# Side-chain swaps in a minibinder against a Clan AA aspartic protease

The target is a Clan AA aspartic protease from Nostocales.

Target sequence: MIHGTVIGLQARMSLIILPPERSGVEIECVIDTGFEGFLTLPSSVIAALGLPYLININANLANNSSVETDVYLATVVWNGVERNIAALAMGRRPLIGTALLEDYHLSIDFCEGGTVLVDEIL

Starting minibinder: QSLDDFDIILKRRPYPDHLRVDILIRKPGEPWSRYVAIIRPSTDPEPPNRFEFDIEKEPDSPDDEDLREAVKRIVIRIAIKLALKKRKAQQ

Predicted structure:
Amino acid sequence: MIHGTVIGLQARMSLIILPPERSGVEIECVIDTGFEGFLTLPSSVIAALGLPYLININANLANNSSVETDVYLATVVWNGVERNIAALAMGRRPLIGTALLEDYHLSIDFCEGGTVLVDEIL
Amino acid sequence: QSLDDFDIILKRRPYPDHLRVDILIRKPGEPWSRYVAIIRPSTDPEPPNRFEFDIEKEPDSPDDEDLREAVKRIVIRIAIKLALKKRKAQQ
Repeated sequence: MIHGTVIGLQARMSLIILPPERSGVEIECVIDTGFEGFLTLPSSVIAALGLPYLININANLANNSSVETDVYLATVVWNGVERNIAALAMGRRPLIGTALLEDYHLSIDFCEGGTVLVDEIL
Repeated sequence: QSLDDFDIILKRRPYPDHLRVDILIRKPGEPWSRYVAIIRPSTDPEPPNRFEFDIEKEPDSPDDEDLREAVKRIVIRIAIKLALKKRKAQQ
């Protein structure tokens, strides 16, 4: 079971990230069920932690639409277990997405100081 | 707009030098649009692990900005899952 707290009507929880060759660090994240990936981190955090590069994606549609995305590898402690996940270098605040929450029950009491619980679906 | 707002059918076809993904997508109750994504490693040495995604809509299927945006998000998600799977297999 993972615990967090609602602050400013945002469901927040700490995530332990294990950078290469150093002690783990604790990063406060906001849970965003509208984000379909694992994790976003500000580029400055990725650089400070020295997270390894995973993949660069350059996606082009023939009709003038394109997107380029840098993706980093993050080793995190999720419910007491180390997991290798993808972190997108974007935004000013770390976000936890639904790919990380897969197979977990999320409970949020939306009031200041409210309880956030993330627990395995049995 | 959430990907849950669309009907989506994916078919992945691996080839020796690329992955082809056929994407059928629509807003419910509307005609299907068909996209083809060709996913291959970049020939550029920098950055490492760069992949090129060439996405084309079949000309006779409907063109819609919401669908184009959804297809880009689908392709990115597929690429990330493949990269994580490849890294796990190398451990």

All structures and effects on binding described here come from a model's calculations, not from measurement.

## Phe51Asn and Arg68Met

On the binder's fourth strand, Phe51 rests against target Ile55 and forms backbone hydrogen bonds with Asn56 and Asn58. In the binder's helix, Arg68 touches target Leu61. Swapping both is predicted to diminish binding, so the starting design remains the incumbent, the best so far. The model cannot place this mutant reliably, leaving the cause open.

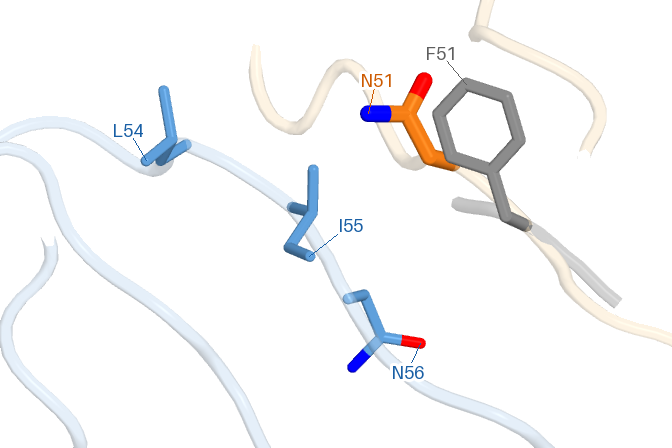
Phe51Asn near target Leu54, Ile55 and Asn56, with the old side chain gray, the new one orange and target residues blue. These views use one predicted model apiece and draw its polar contacts as dashes; the text follows the consensus of the predictions, so the two can differ.

## Asp4Lys and Phe53Gly

Binder loop residue Asp4 has no lasting target contact, while strand residue Phe53 lies against target Ile57, Asn58 and Ala59. The pair brings a large predicted gain and becomes the incumbent. Lys4 finds no steady partner here, and Gly53 keeps only a backbone hydrogen bond to target Asn58. Removing the ring may let the strand settle differently, though neither swap is tested alone.

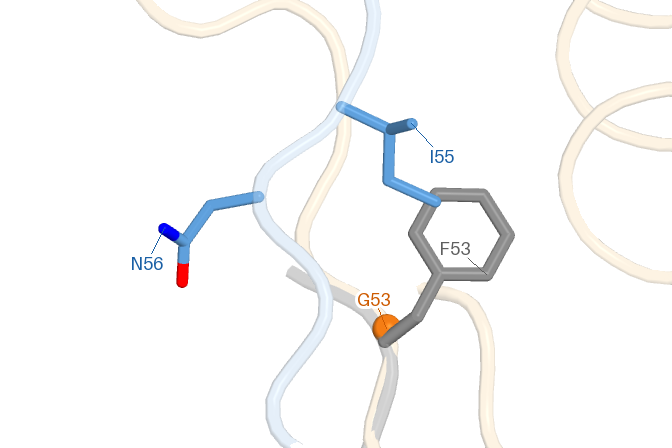
Phe53Gly near target Ile55 and Asn56, with the old binder overlaid on the new pose.

## Ile76Phe

Ile76, in the binder's helix, leans on target Ile57. Phenylalanine here is expected to hurt badly. The ring reaches target Ile57, Ala59, Ser66 and Glu68, but its bulk may force the helix into a poorer fit despite the added contacts.

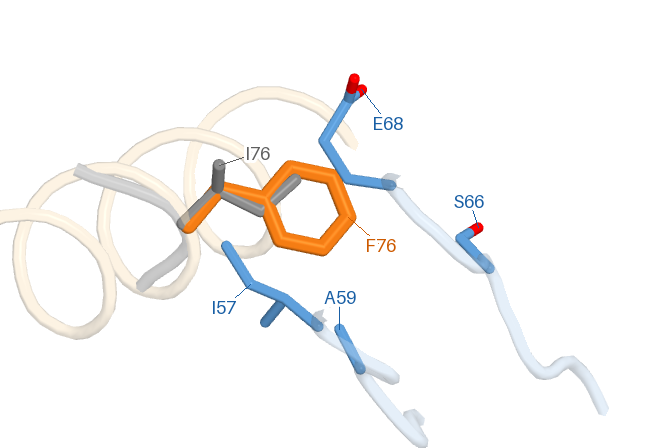
Ile76Phe, overlaid on the new pose, with target Ile57, Ala59, Ser66 and Glu68.

## Arg50Ile and Ala83Gly

In the incumbent, loop residue Arg50 lacks a steady partner and helix residue Ala83 touches target Leu54. This mutant is far less likely to bind, by the model. Ile50 meets target Pro52, Tyr53, Leu54 and Leu73, while Gly83 loses contact. Glycine may destabilize the helix, but either swap could be responsible.

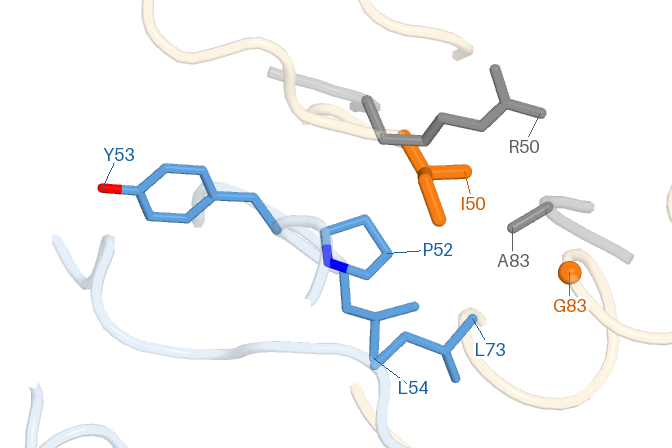
Arg50Ile and Ala83Gly with target Pro52, Tyr53, Leu54 and Leu73.

## Ala79Met

From the binder's helix, Ala79 just grazes target Ile55. Methionine leaves predicted binding about the same and is not kept. It reaches target Ile57, a contact that perhaps only repays the cost of ordering a flexible side chain.

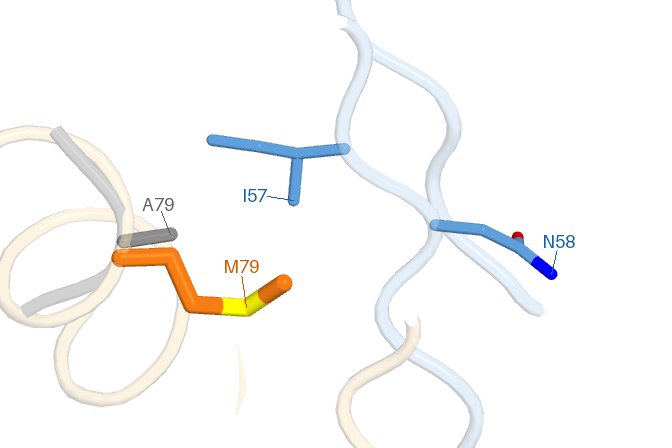
Ala79Met, overlaid on the new pose, beside target Ile57 and Asn58.

## Arg68Leu

Binder Arg68, which lies against target Leu61, now changes alone. Leucine is predicted to boost binding and is carried forward. Leu68 contacts target Ala59, and a compact nonpolar side chain plausibly suits this patch better than a charged one. The earlier methionine was also nonpolar, but Phe51Asn obscured its effect.

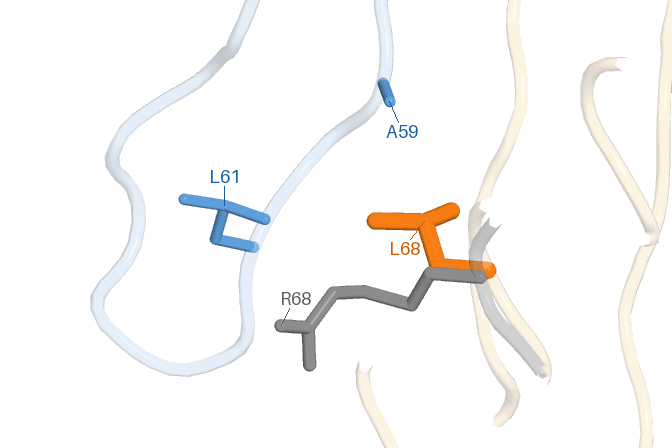
Arg68Leu beside target Ala59 and Leu61.

## Pro47Tyr

Pro47 sits in a binder loop against target Tyr53. Tyrosine gives a predicted gain and joins the incumbent. The partner stays the same, so the benefit may come from a broader contact between two aromatic rings.

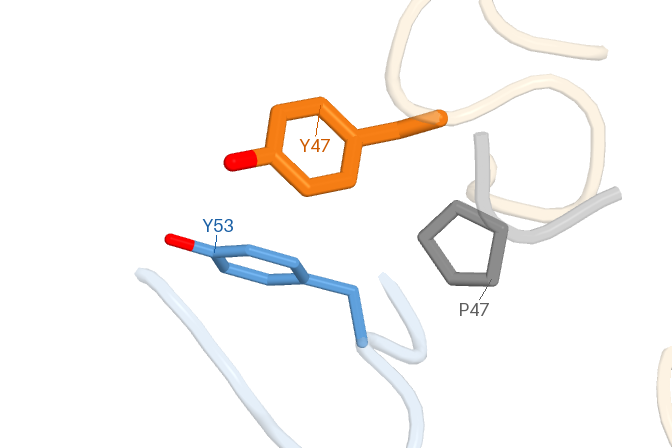
Pro47Tyr next to target Tyr53.

## Ala79Phe

Binder Ala79 now nestles against target Leu54 and Ile55. With phenylalanine, the predicted loss is large. The ring keeps both neighbors, but binder Tyr47 loses target Tyr53 and binder Val75 loses target Ile57. A rigid ring probably wedges the surfaces apart where methionine could bend.

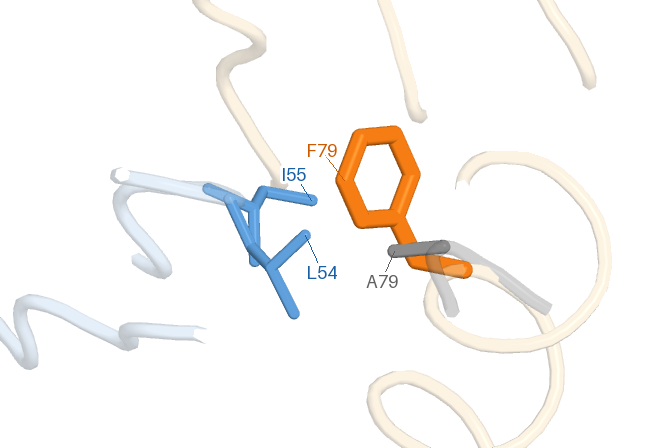
Ala79Phe with target Leu54 and Ile55.

## Arg73Glu

Arg73, on the binder's helix, only brushes target Glu36 and Ala99. Reversing its charge makes little predicted difference, and the incumbent stands. Glu73 lightly touches target Phe38, suggesting a peripheral position that tolerates either charge.

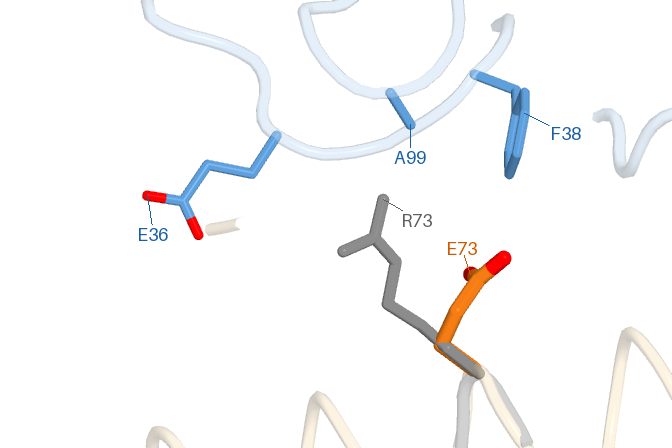
Arg73Glu near target Glu36, Phe38 and Ala99.

## Glu56Arg and Lys72Glu

Binder strand residue Glu56 hydrogen-bonds to target Asn60, and helix residue Lys72 skims target Ile57, Ala59, Val67 and Thr69. Reversing both charges is expected to hurt. Arg56 loses the bond, Glu72 makes only faint contact, and binder Glu69 ends up near target Glu36. Both the missing bond and repulsion between those acids may contribute.

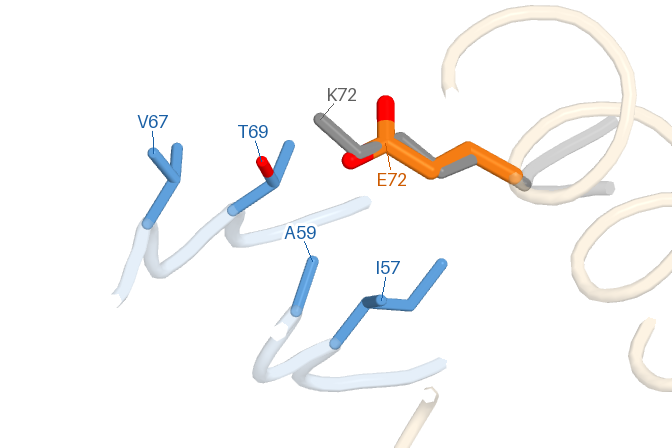
Lys72Glu with target Ile57, Ala59, Val67 and Thr69.

## Ala79Tyr and Arg87Gly

Along the binder's helix, Ala79 sits against target Leu54 and Ile55, while Arg87 scarcely reaches target Leu73. Together the swaps are predicted to diminish binding sharply. No reliable pose emerges. Crowding by the ring would echo Ala79Phe, although glycine could also loosen the helix.

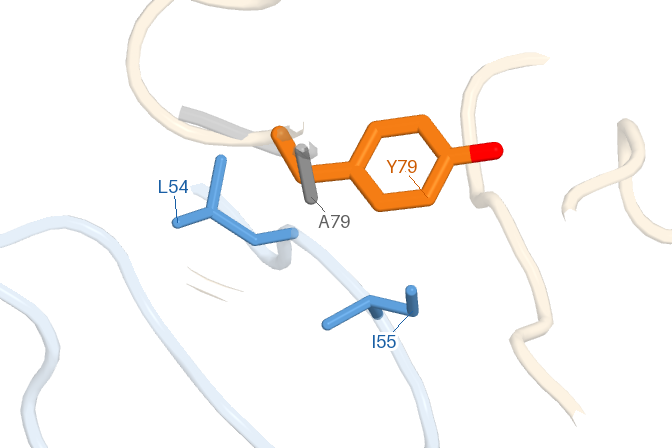
Ala79Tyr beside target Leu54 and Ile55.

## Gln1Leu and Glu52Asp

The binder's first residue, Gln1, grazes target Glu36, and its strand residue Glu52 grazes target Ile55 and Asn56. By the model, this mutant is more likely to bind, and it becomes the incumbent. Both new residues keep the same faint contacts, which leaves the gain unexplained.

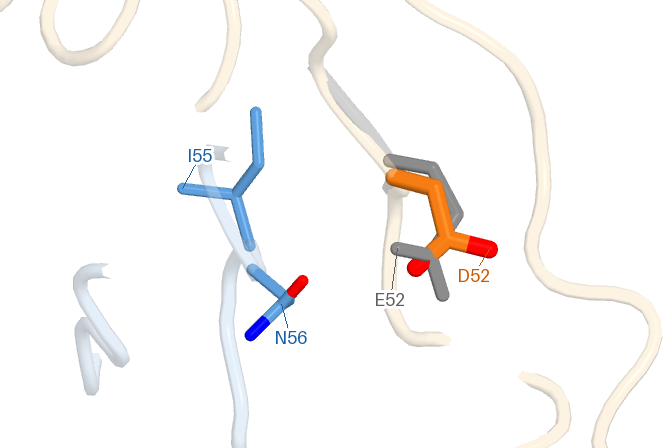
Glu52Asp near target Ile55 and Asn56.

## Ile55Tyr

The binder's own Ile55, on the fourth strand, covers target Ile57 and Ala59 and forms backbone hydrogen bonds with Asn58 and Asn60. Tyrosine is predicted to be roughly neutral, so isoleucine stays. Tyr55 preserves all these contacts, implying room for a larger side chain but no reward for it.

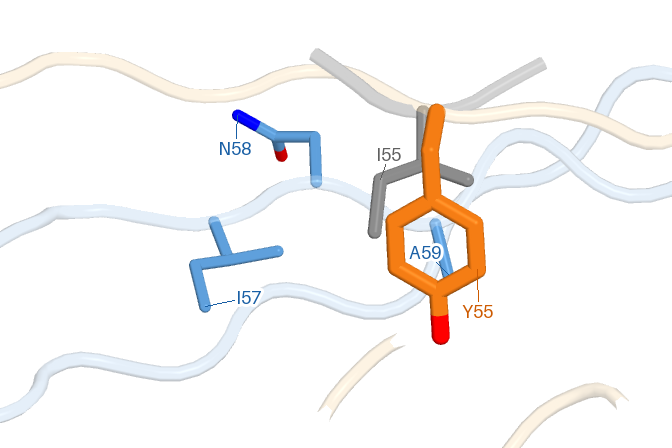
Ile55Tyr with target Ile57, Asn58 and Ala59.

## Lys72Asn

In the current incumbent, Lys72 donates a hydrogen bond to target Thr69. Asparagine produces a large predicted loss. Asn72 merely brushes target Ile57, Ala59 and Thr69, and binder Arg50 loses target Ile55. Although polar, asparagine is probably too short to replace lysine's bond.

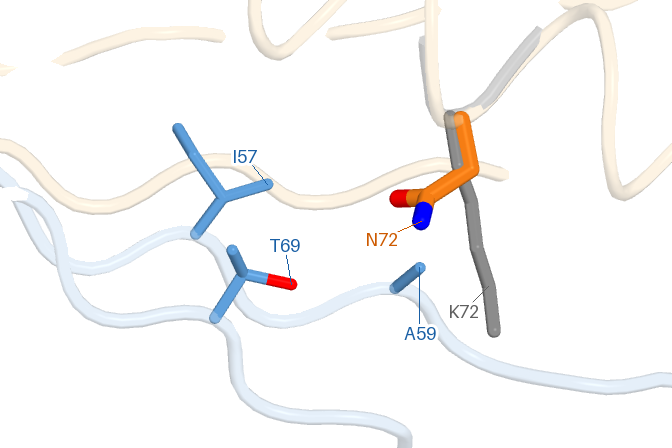
Lys72Asn, overlaid on the new pose, near target Ile57, Ala59 and Thr69.

## Ile55Ala

Binder Ile55, lying across target Ile57 and Ala59, is trimmed to alanine. The swap is expected to hurt binding. The backbone bonds and the contact with target Ala59 survive, but the one with Ile57 goes. Since tyrosine is tolerated, this position seems to need enough bulk to cover both.

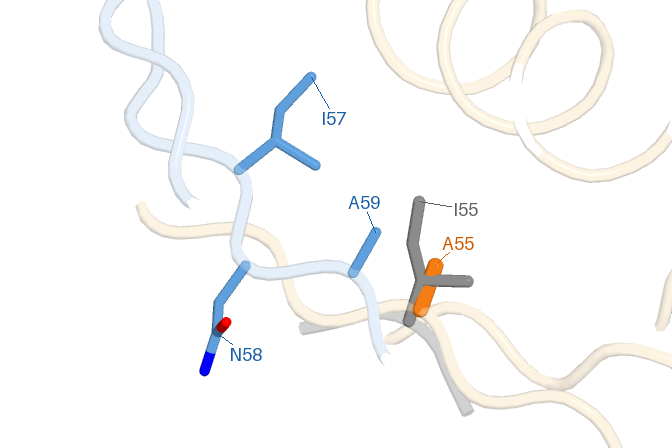
Ile55Ala with target Ile57, Asn58 and Ala59.

## Ile80Met

Ile80 projects from the binder's helix into target Leu54, Leu73, Asn84 and Ile85. The methionine mutant is less likely to bind, by the model. Its partners are unchanged, so contacts alone give no reason; the stiffer, branched isoleucine may simply fit better.

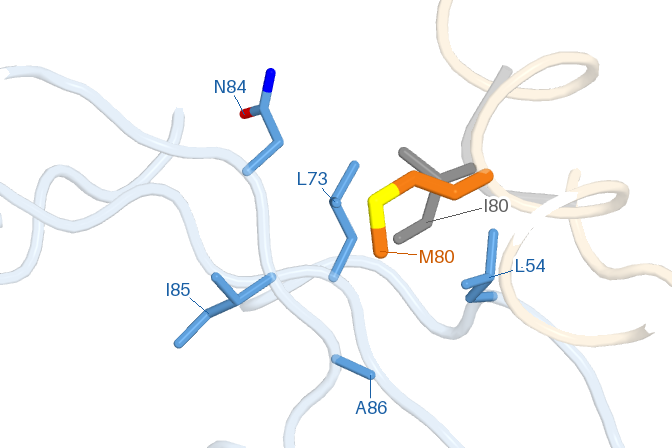
Ile80Met among target Leu54, Leu73, Asn84, Ile85 and Ala86.

## Phe51Tyr and Leu84Tyr

Binder Phe51 now pairs with the backbone of target Leu54 and Asn56 and touches target Ile55, while binder Leu84, in the helix, meets target Asn84. Two tyrosines are predicted to diminish binding greatly. Tyr51 keeps its contacts, whereas Tyr84 hardly reaches its partner. That hints at binder position 84 without isolating it.

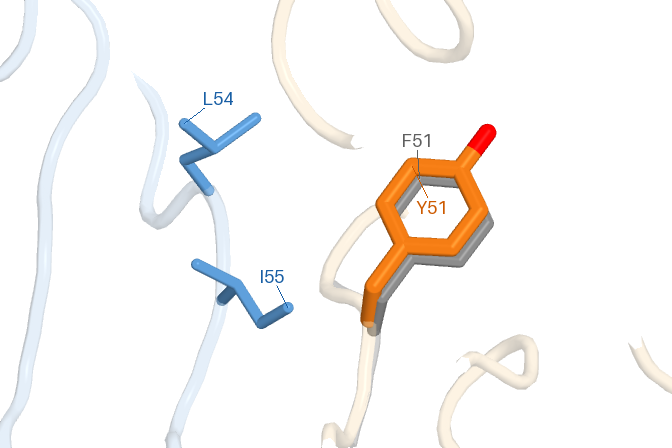
Phe51Tyr beside target Leu54 and Ile55.

## Asn49Leu

Asn49, in a binder loop, makes glancing contact with target Tyr53. Leucine brings a predicted loss. It only skims target Pro52, Tyr53 and Leu54, and binder Arg50 slips off target Ile55. Asparagine may support a loop shape that leucine adopts less readily.

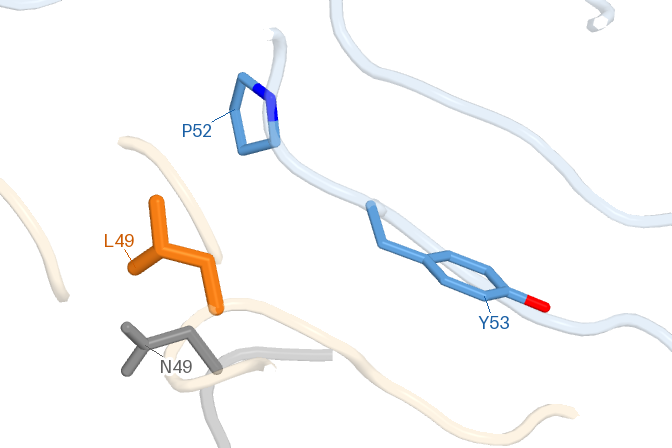
Asn49Leu near target Pro52 and Tyr53.

## Gln1Leu, Asp4Lys, Pro47Tyr, Glu52Asp, Phe53Gly and Arg68Leu together

The best design of the series carries these six swaps, with a large predicted gain over the start and a confidently modelled interface.

Its sequence: LSLKDFDIILKRRPYPDHLRVDILIRKPGEPWSRYVAIIRPSTDPEYPNRFDGDIEKEPDSPDDEDLLEAVKRIVIRIAIKLALKKRKAQQ

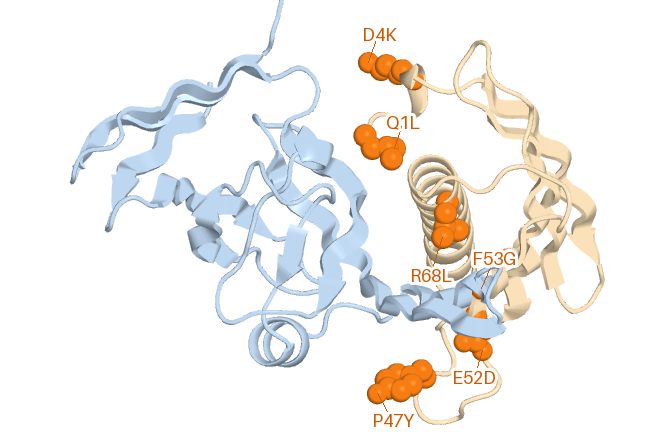
The whole complex, with the target pale blue, the binder pale orange and side chains that differ from the start as orange spheres.

## What this target wants from a binder

The predictions favor a binder strand that pairs, through the backbone of positions 51, 53 and 55, with target Leu54 to Asn60, a register two residues away from the starting one. Binder position 55 needs a sizeable hydrophobic side chain. Glycine at 53 is favored in combination with Lys4, which in the best design forms salt bridges with target Glu102 and Asp103.

On the binder's helix, the model prefers aliphatic side chains that fit closely: Leu68 against target Ala59 and Leu61, Ile76 against target Ile57 and Val71, and Ala79 and Ile80 around target Leu54. It also favors the long reach of binder Lys72 to target Thr69, and binder Tyr47 against target Tyr53.

The binder changes to avoid, by these predictions, are aromatic rings at 76 or 79, shortened side chains at 55 or 72, methionine at 80 and leucine at 49. Fit appears to matter more than added contact.